Ranking antibody Fv mutants against a tail assembly chaperone

The only tryptophan in this tail assembly chaperone sat on the mostly helical surface facing the antibody, along with a cluster of methionines and several charged side chains. Every structure and binding effect described here came from structure prediction, so take them as presumably sensible estimates rather than measurements.

Target sequence: MSVQIQLRGKDGKLHTFEEKHITAGKRLEMMDLVPEQYPDASSREFYEIELDFIAGLFKDERVSRDAILEGVDSWDLDNFMQGVMAQLMGYDPKVILESESPETKSSDE

Starting Fv: VH: QVQLVQSGAEVKKPGSSVKVSCKASGYIFNITSISWVRQAPGQGLEWIGGILIYFGSTNYNAKFQGRVTITVDKSTTTAYMELSSLRSEDTAVYFCARGPLFGPPRYMDVWGQGTTVTVSS VL: DIQMTQSPSSLSASVGDRVTITCKASQSIDIFLAWYQQKPGKAPKFLIYAASKLASGVPDRFSGSGSGTDFTLTISSLQPEDFATYFCQQLFRLPLTFGQGTKLEIK

Predicted starting complex, target first:
Amino acid sequence: MSVQIQLRGKDGKLHTFEEKHITAGKRLEMMDLVPEQYPDASSREFYEIELDFIAGLFKDERVSRDAILEGVDSWDLDNFMQGVMAQLMGYDPKVILESESPETKSSDE
Amino acid sequence: QVQLVQSGAEVKKPGSSVKVSCKASGYIFNITSISWVRQAPGQGLEWIGGILIYFGSTNYNAKFQGRVTITVDKSTTTAYMELSSLRSEDTAVYFCARGPLFGPPRYMDVWGQGTTVTVSS
Amino acid sequence: DIQMTQSPSSLSASVGDRVTITCKASQSIDIFLAWYQQKPGKAPKFLIYAASKLASGVPDRFSGSGSGTDFTLTISSLQPEDFATYFCQQLFRLPLTFGQGTKLEIK
């Protein structure tokens, strides 16, 4: 299984990172990304845990929490996260965006 | 189109249980969450609990812990909320609402039409 | 639990008015706040998340601001369809909690 992301670098350009070999250990780690495993975490703390998990999927150390926060436009961060996790679950990230609210689809016309 | 369709109104006696269904369509059910929210007559909104569908992870408001069970049937893309030991103060409109699976915010972007539950003698 | 207090509880306004509704949290909730619109007999409609980000399809006359404990929903020029009850909701910690609502009536 593979996962691919795009991050905007300091040069202003989108750079693609891909990890082709997601281990069974990473999939088990994903199953623990639920609130009952972090009962005292605030929403910000839990969000940071999820971002650290995503960064840890990549052997390329240029993919870090900070690189994601700096390289993904603020209005897209939630879609970025859903897209990455959808890939890990075996779904096409483009299908996720099309399944959003009817109001979302209507407004794009 | 994305929608949530809930089961019809219920009239129940105190001490009984109610199970409300929430049928999802038009999107990938498994990669979302479902929350349940109620609104007593003339009152505000109260979060009952929710489920992260892919994980089967449930969380309940402590007010309802022990009386509420939230489940899903992935094959029919339907969520359920069962509330037991009903009292008159449980009379309310019960809503299901969709949210994201990941990320800290549990915002509720699509809502069902609501199910009126009346608890009376 | 985090309590959310809205002000005012109700107000009357005319089409074209600028309206401001506030929501105060009992402790810091960072930016983890959503706003919903509810018309009588209907389910709430999602308006704003992360305090200031408009949901898709929401007219730009709606705006949100704030962080920490004090949050504001502003409607810059009221339209007839905007007369409704508005709720804020904190998304910072479980249990998720809502404000008591602000009813916006036509004058």
């Amino acid at each position: 299984m593979s996962v691919q992301i795009q991050l905007r670098g300091k040069d202003g350009k989108l750079h693609t990172f891909e990890e082709k070999h997601i281990t069974a250990g990473k999939r088990l780690e994903m199953m623990d990304l639920v609130p009952e495993q972090y009962p005292d975490a605030s929403s910000r703390e839990f969000y940071e845990i999820e971002l650290d998990f995503i960064a840890g999927l990549f052997k390329d150390e240029r993919v870090s929490r900070d690189a994601i926060l700096e390289g993904v436009d603020s209005w897209d961060l939630d879609n970025f996260m859903q897209g990455v996790m959808a890939q890990l679950m075996g779904y096409d990230p483009k299908v996720i965006l099309e399944s959003e609210s009817p109001e979302t689809k209507s407004s794009d016309e | 189109q994305v929608q949530l369709v809930q089961s019809g109104a219920e009239v129940k006696k105190p001490g009984s249980s109610v199970k409300v269904s929430c049928k999802a369509s038009g999107y990938i059910f498994n990669i979302t969450s479902i929350s349940w929210v109620r609104q007593a007559p003339g009152q505000g909104l109260e979060w009952i609990g929710g489920i992260l569908i892919y994980f089967g992870s449930t969380n309940y408001n402590a007010k309802f812990q022990g009386r509420v069970t939230i489940t899903v049937d992935k094959s029919t893309t339907t969520a359920y909320m069962e509330l037991s030991s009903l009292r008159s103060e449980d009379t309310a409109v019960y809503f299901c609402a969709r949210g994201p699976l990941f990320g800290p915010p549990r915002y509720m972007d699509v809502w069902g039409q609501g199910t009126t539950v009346t608890v009376s003698s | 639990d985090i309590q959310m207090t809205q002000s005012p509880s109700s107000l009357s306004a005319s089409v074209g008015d600028r309206v401001t509704i506030t929501c105060k949290a009992s402790q810091s909730i960072d930016i983890f706040l959503a706003w919903y619109q509810q018309k009588p007999g209907k389910a709430p409609k999602f308006l704003i998340y992360a305090a200031s980000k408009l949901a898709s399809g929401v007219p730009d006359r709606f705006s949100g601001s704030g962080s920490g404990t004090d949050f504001t929903l502003t409607i810059s020029s009221l339209q007839p369809e905007d007369f409704a009850t508005y709720f804020c909701q904190q998304l910072f910690r479980l249990p998720l909690t809502f404000g008591q609502g602000t009813k916006l009536e036509i004058k």

Antibody residues carry H: for the heavy chain or L: for the light chain, and unprefixed residues belong to the target. Numbering is sequential along each chain.

In the starting model, CDR-H2 lay against Met30, Met31, Val34 and Pro35, while CDR-H3 placed H:Phe102 among Met81, Met85 and Met89. The light chain held the stretch from Asp40 to Arg44. Each mutant was built on and compared with the baseline, meaning the best design up to that point.

1. H:Tyr27→His with H:Ser57→Met was predicted to destabilize the complex severely, and the starting Fv remained the baseline. H:Tyr27 had only grazed Ser99, whereas H:Ser57 had rested on Val34 and hydrogen-bonded to Glu36. Methionine is longer and lacks the hydroxyl, which suggests a cause. However, the mutant could not be placed reliably on the target, and neither mutation was tested alone.

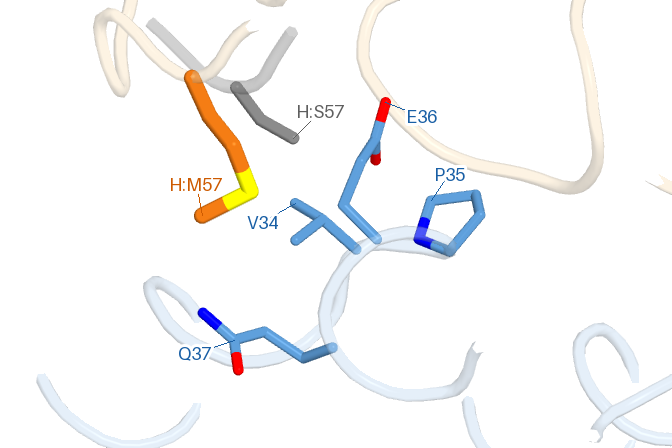
H:Ser57→Met near Val34, Pro35 and Glu36, with the old side chain in gray, the new one in orange and target residues in blue. The close-ups each come from a single predicted structure, whose polar contacts are dashed; the text goes by what most predictions agree on, which may be fewer bonds.

2. L:Ser56→Ile left predicted affinity about where it was and was not kept. This CDR-L2 serine had leaned on Thr104 near the target's C-terminus, and isoleucine only brushed Ser101 and Thr104. These polar neighbors apparently offered little to a larger hydrophobic group.

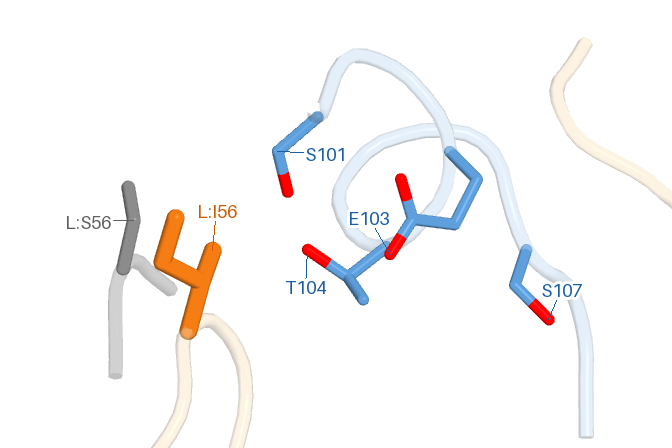
L:Ser56→Ile beside Ser101, Glu103, Thr104 and Ser107.

3. H:Asn59→Asp with L:Phe92→Asp was expected to enhance affinity greatly, and the pair became the baseline. In CDR-H2, position 59 made only glancing contact with Pro35 and Glu36 either way. In CDR-L3, L:Asp92 gave up the ring's packing on Ser42, kept the main-chain hydrogen bonds to Ser43 and added a side-chain bond to that residue's backbone. Aspartate is well suited to accepting a bond from an exposed amide at the start of a helix. That may have helped, although the paired change left the source of the gain open.

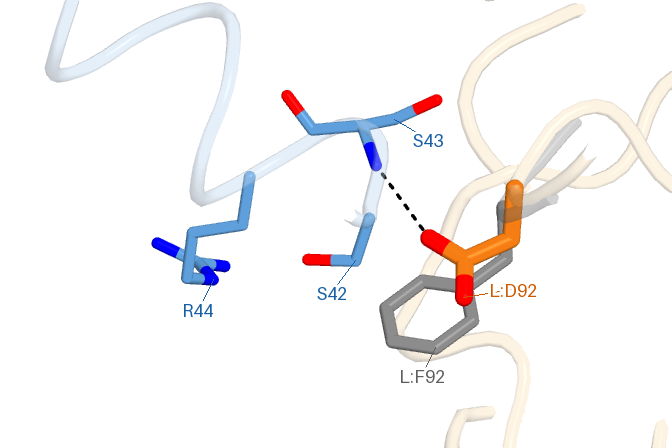
L:Phe92→Asp with Ser42, Ser43 and Arg44.

4. H:Tyr107→Gly made no real difference to predicted stability, so tyrosine stayed. Neither residue held a steady target contact from this CDR-H3 position in these models. Nearby, H:Pro104 gained packing on Leu77, H:Pro105 met Ser43, and H:Arg106 formed a salt bridge with Asp78. The contacts do not explain why these additions brought no net benefit.

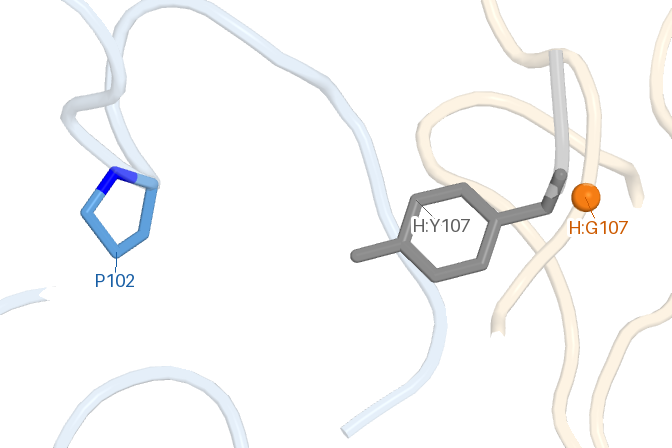
H:Tyr107→Gly shown with the target's Pro102.

5. With H:Tyr54→Leu and L:Arg93→Phe, predicted affinity fell sharply, and both were dropped. The CDR-H2 tyrosine had covered Met30, Met31 and Met89 while hydrogen-bonding to Arg27. The CDR-L3 arginine had bonded to the Asp40 backbone and lain against Ser42. Neither new side chain can make such hydrogen bonds, and leucine lacks the aromatic face that suits methionine. Either loss could have mattered, but the mutant gave no trustworthy bound structure to inspect.

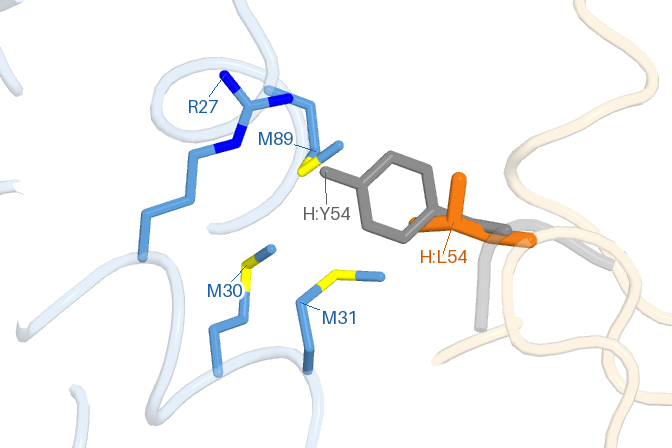
H:Tyr54→Leu among Arg27, Met30, Met31 and Met89.

6. H:Leu52→Val plus H:Pro104→Tyr was expected to reduce affinity, and the baseline stood. Leucine in CDR-H2 had packed against Pro35, while the shorter valine scarcely reached it or Val34. In CDR-H3, proline had contacted Ser43, but tyrosine lay on Pro35 instead. H:Phe102 picked up Ile54 and Met81, yet H:Tyr54 lost Met30 and Met31. Together, the mutations seem to have loosened the fit of CDR-H2.

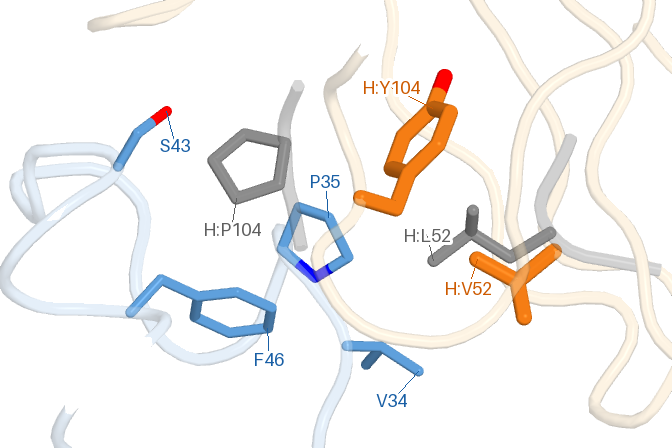
H:Pro104→Tyr and H:Leu52→Val around Val34, Pro35, Ser43 and Phe46.

7. H:Asp59→Asn with L:Leu91→Tyr was predicted to stabilize the complex, and both were carried forward. The restored asparagine settled against Pro35, and removing a negative charge near Glu36 may have been useful. L:Tyr91 in CDR-L3 kept leucine's main-chain bond to Ser43. Elsewhere, H:Ile28 gained contact with Ile96, H:Phe102 with Met81 and H:Pro104 with Pro35. This suggests a closer overall fit that cannot be assigned to either mutation.

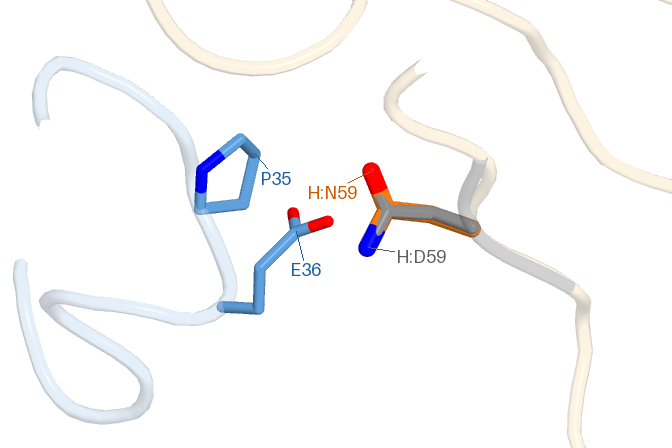
H:Asp59→Asn next to Pro35 and Glu36.

8. After H:Pro104→Lys, predicted affinity held level, and proline was retained. Lysine preserved the packing on Pro35 and Phe46 and also reached Ser43, forming a hydrogen bond there, while L:Leu94 gained contact with Pro35. Its aliphatic stem probably stood in for the proline ring, with the extra flexibility perhaps offsetting the new bond.

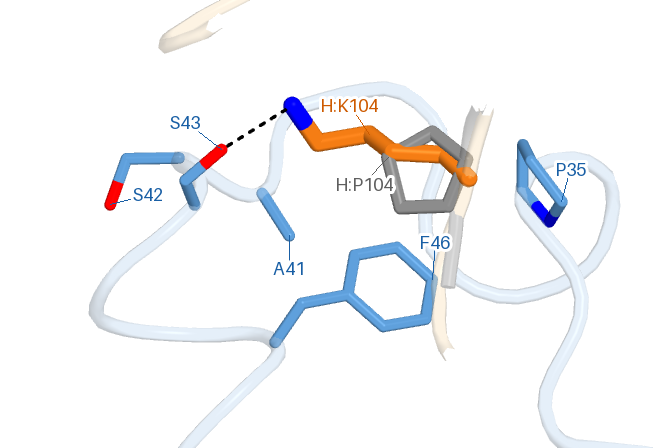
H:Pro104→Lys amid Pro35, Ala41, Ser42, Ser43 and Phe46.

9. H:Thr32→Tyr and L:Asp30→Glu together were predicted to be roughly neutral and were not adopted. In CDR-H1, threonine had skimmed Glu100, and tyrosine added only faint contacts with Gln82, Ile96 and Ser99. In CDR-L1, glutamate maintained the salt bridge to Arg44 and also packed against it, so either acid appeared serviceable. H:Ile28 lost its contact with Ile96.

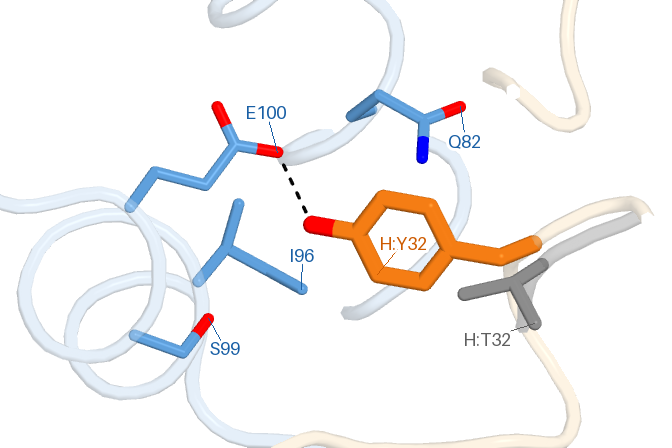
H:Thr32→Tyr near Gln82, Ile96, Ser99 and Glu100.

10. H:Gly26→Glu with H:Ile31→Val, both in CDR-H1, was expected to leave affinity essentially unchanged, so the baseline held. Position 26 hardly reached Ser99 with either residue. Valine retained the main-chain bond to Gln82 and the packing on Met89 and Tyr91, but lost Ala86 and Ile96. Those last contacts therefore looked dispensable.

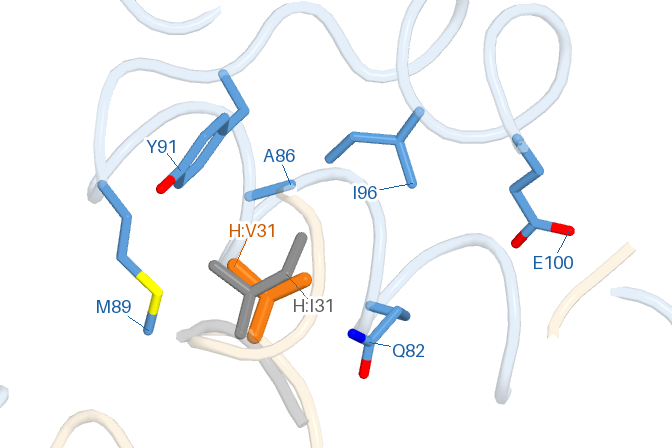
H:Ile31→Val with Gln82, Ala86, Met89, Tyr91 and Ile96.

11. H:Arg106→Tyr with L:Arg93→Thr was predicted to destabilize the complex strongly and was discarded. H:Arg106 in CDR-H3 had lain against Tyr47 and formed a salt bridge with Glu50, while L:Arg93 had held Ser42 and the Asp40 backbone. Neither replacement kept a steady contact, and the antibody shifted. H:Phe102 and H:Pro104 found new partners, but H:Ile28, H:Phe55 and H:Asn59 lost Ile96, Met30 and Pro35, respectively. Long cationic side chains plausibly suit these acidic spots, though each arginine's share was unresolved.

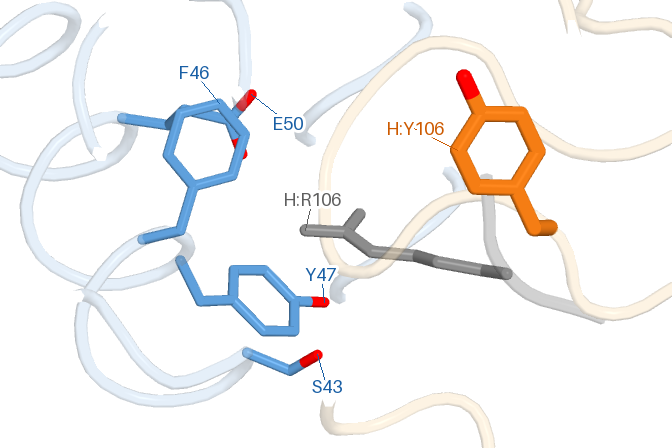
H:Arg106→Tyr beside Ser43, Phe46, Tyr47 and Glu50.

12. With L:Ser56→Arg and L:Tyr91→Phe, predicted affinity hardly moved, and neither was kept. Serine's hydrogen bond to Glu103 gave way to marginal arginine contacts with Glu103 and Thr104. Phenylalanine made the same main-chain bond to Ser43 as tyrosine, suggesting that the hydroxyl contributed little.

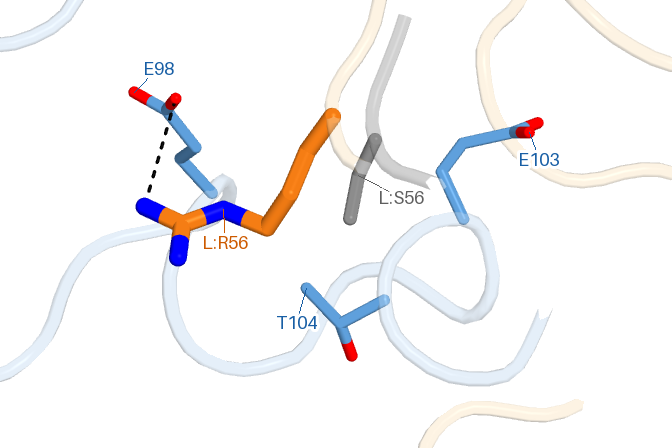
L:Ser56→Arg near Glu98, Glu103 and Thr104.

13. H:Pro104→Leu plus L:Asp92→Tyr gave about the same predicted stability, leaving the baseline in place. Leucine took over proline's contacts with Pro35 and Phe46. Tyrosine lost aspartate's side-chain bond to the Ser43 backbone, but packed against Ser42 and still held Ser43 through its main chain. An aromatic residue was thus tolerated here, which cautions against crediting the gain in mutant 3 simply to the carboxylate.

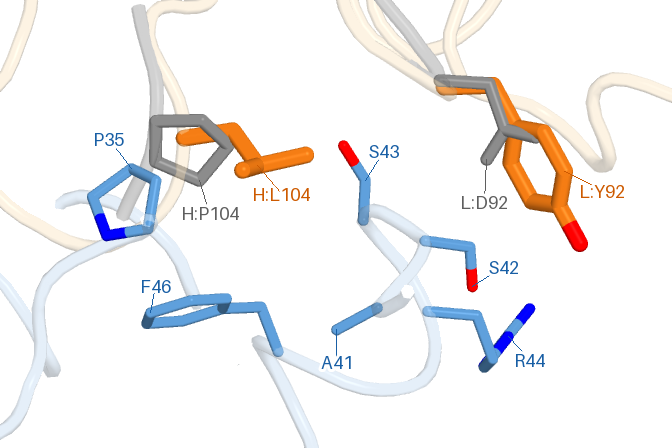
L:Asp92→Tyr and H:Pro104→Leu with Pro35, Ser42, Ser43 and Phe46.

14. H:Phe102→Tyr with L:Phe32→Ser was expected to reduce affinity greatly, so both phenylalanines stayed. H:Tyr102 kept the contacts with Glu50, Asp78, Met81 and Gln82 and added Tyr47. In CDR-L1, a ring spanning Ser43, Arg44 and Tyr47 was exchanged for a serine that only hydrogen-bonded to Ser43. H:Ile28 also lost Ile96. The missing light-chain packing is a likely cause, but burying a new hydroxyl in CDR-H3 could have been costly too.

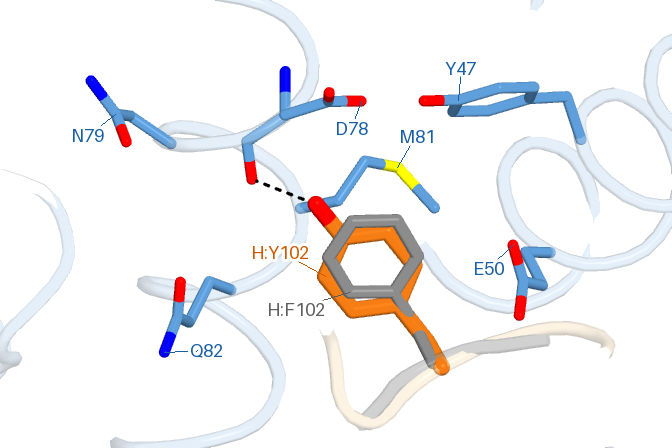
H:Phe102→Tyr among Tyr47, Glu50, Asp78, Met81 and Gln82.

15. With L:Lys53→Leu, predicted affinity rose, and this mutant became the baseline. The CDR-L2 lysine had rested on Ser74 and Trp75, whereas leucine contacted Trp75 alone. As the only mutation, it accounted for the gain. A compact hydrophobic side chain probably covered the indole without the cost of partly desolvating a charge.

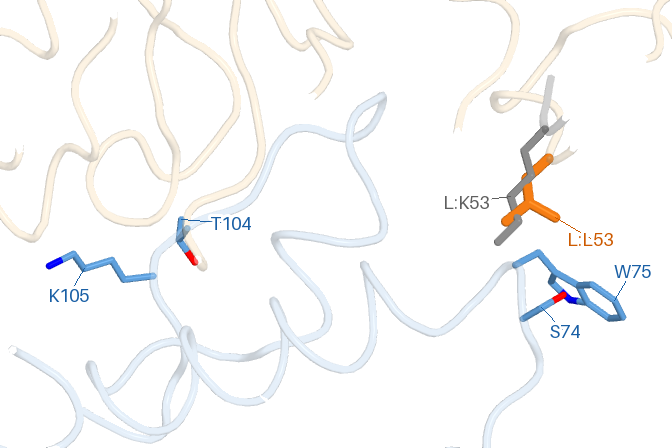
L:Lys53→Leu alongside Ser74, Trp75, Thr104 and Lys105.

Mutant 15 ranked best overall, with predicted affinity far above that of the starting Fv. It carried L:Lys53→Leu, L:Leu91→Tyr and L:Phe92→Asp, and its heavy chain matched the starting one.

Final Fv: VH: QVQLVQSGAEVKKPGSSVKVSCKASGYIFNITSISWVRQAPGQGLEWIGGILIYFGSTNYNAKFQGRVTITVDKSTTTAYMELSSLRSEDTAVYFCARGPLFGPPRYMDVWGQGTTVTVSS VL: DIQMTQSPSSLSASVGDRVTITCKASQSIDIFLAWYQQKPGKAPKFLIYAASLLASGVPDRFSGSGSGTDFTLTISSLQPEDFATYFCQQYDRLPLTFGQGTKLEIK

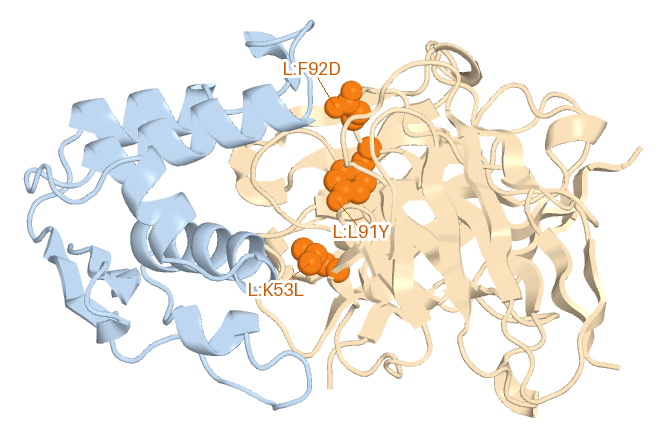
The whole final complex, with the target in pale blue, the antibody in pale orange and side chains that differ from the start as orange spheres.

For this target, the predictions favored aromatic and aliphatic cover over the methionine-rich helices. In the final model, H:Tyr54 and H:Phe55 covered Met30 and Met31, H:Phe102 met Met81 and Met85, and H:Ile31 lay on Met89 and Tyr91. H:Leu52 and H:Asn59 packed against Pro35, and the ring of L:Phe32 spanned Ser43, Arg44 and Tyr47. The clearest single preference was leucine over lysine at L:53, facing Trp75.

The favored designs also matched the target's polar groups, with H:Arg106 at Glu50, L:Arg93 at the Asp40 backbone, H:Ser57 at Glu36 and an acid at L:30 for Arg44. L:91 and L:92 held Ser43 through their main chains, with either tyrosine or phenylalanine serving at L:91 and either aspartate or tyrosine at L:92. L:56 was permissive, and H:104 accepted lysine or leucine.

The predictions argued against replacing either of those arginines, shrinking H:Tyr54, H:Leu52 or L:Phe32, or putting methionine at H:57. Tyrosine at H:102 or H:104 and histidine at H:27 were also suspect. All of these warnings came from double mutants, so they mark risky changes without establishing what each costs alone.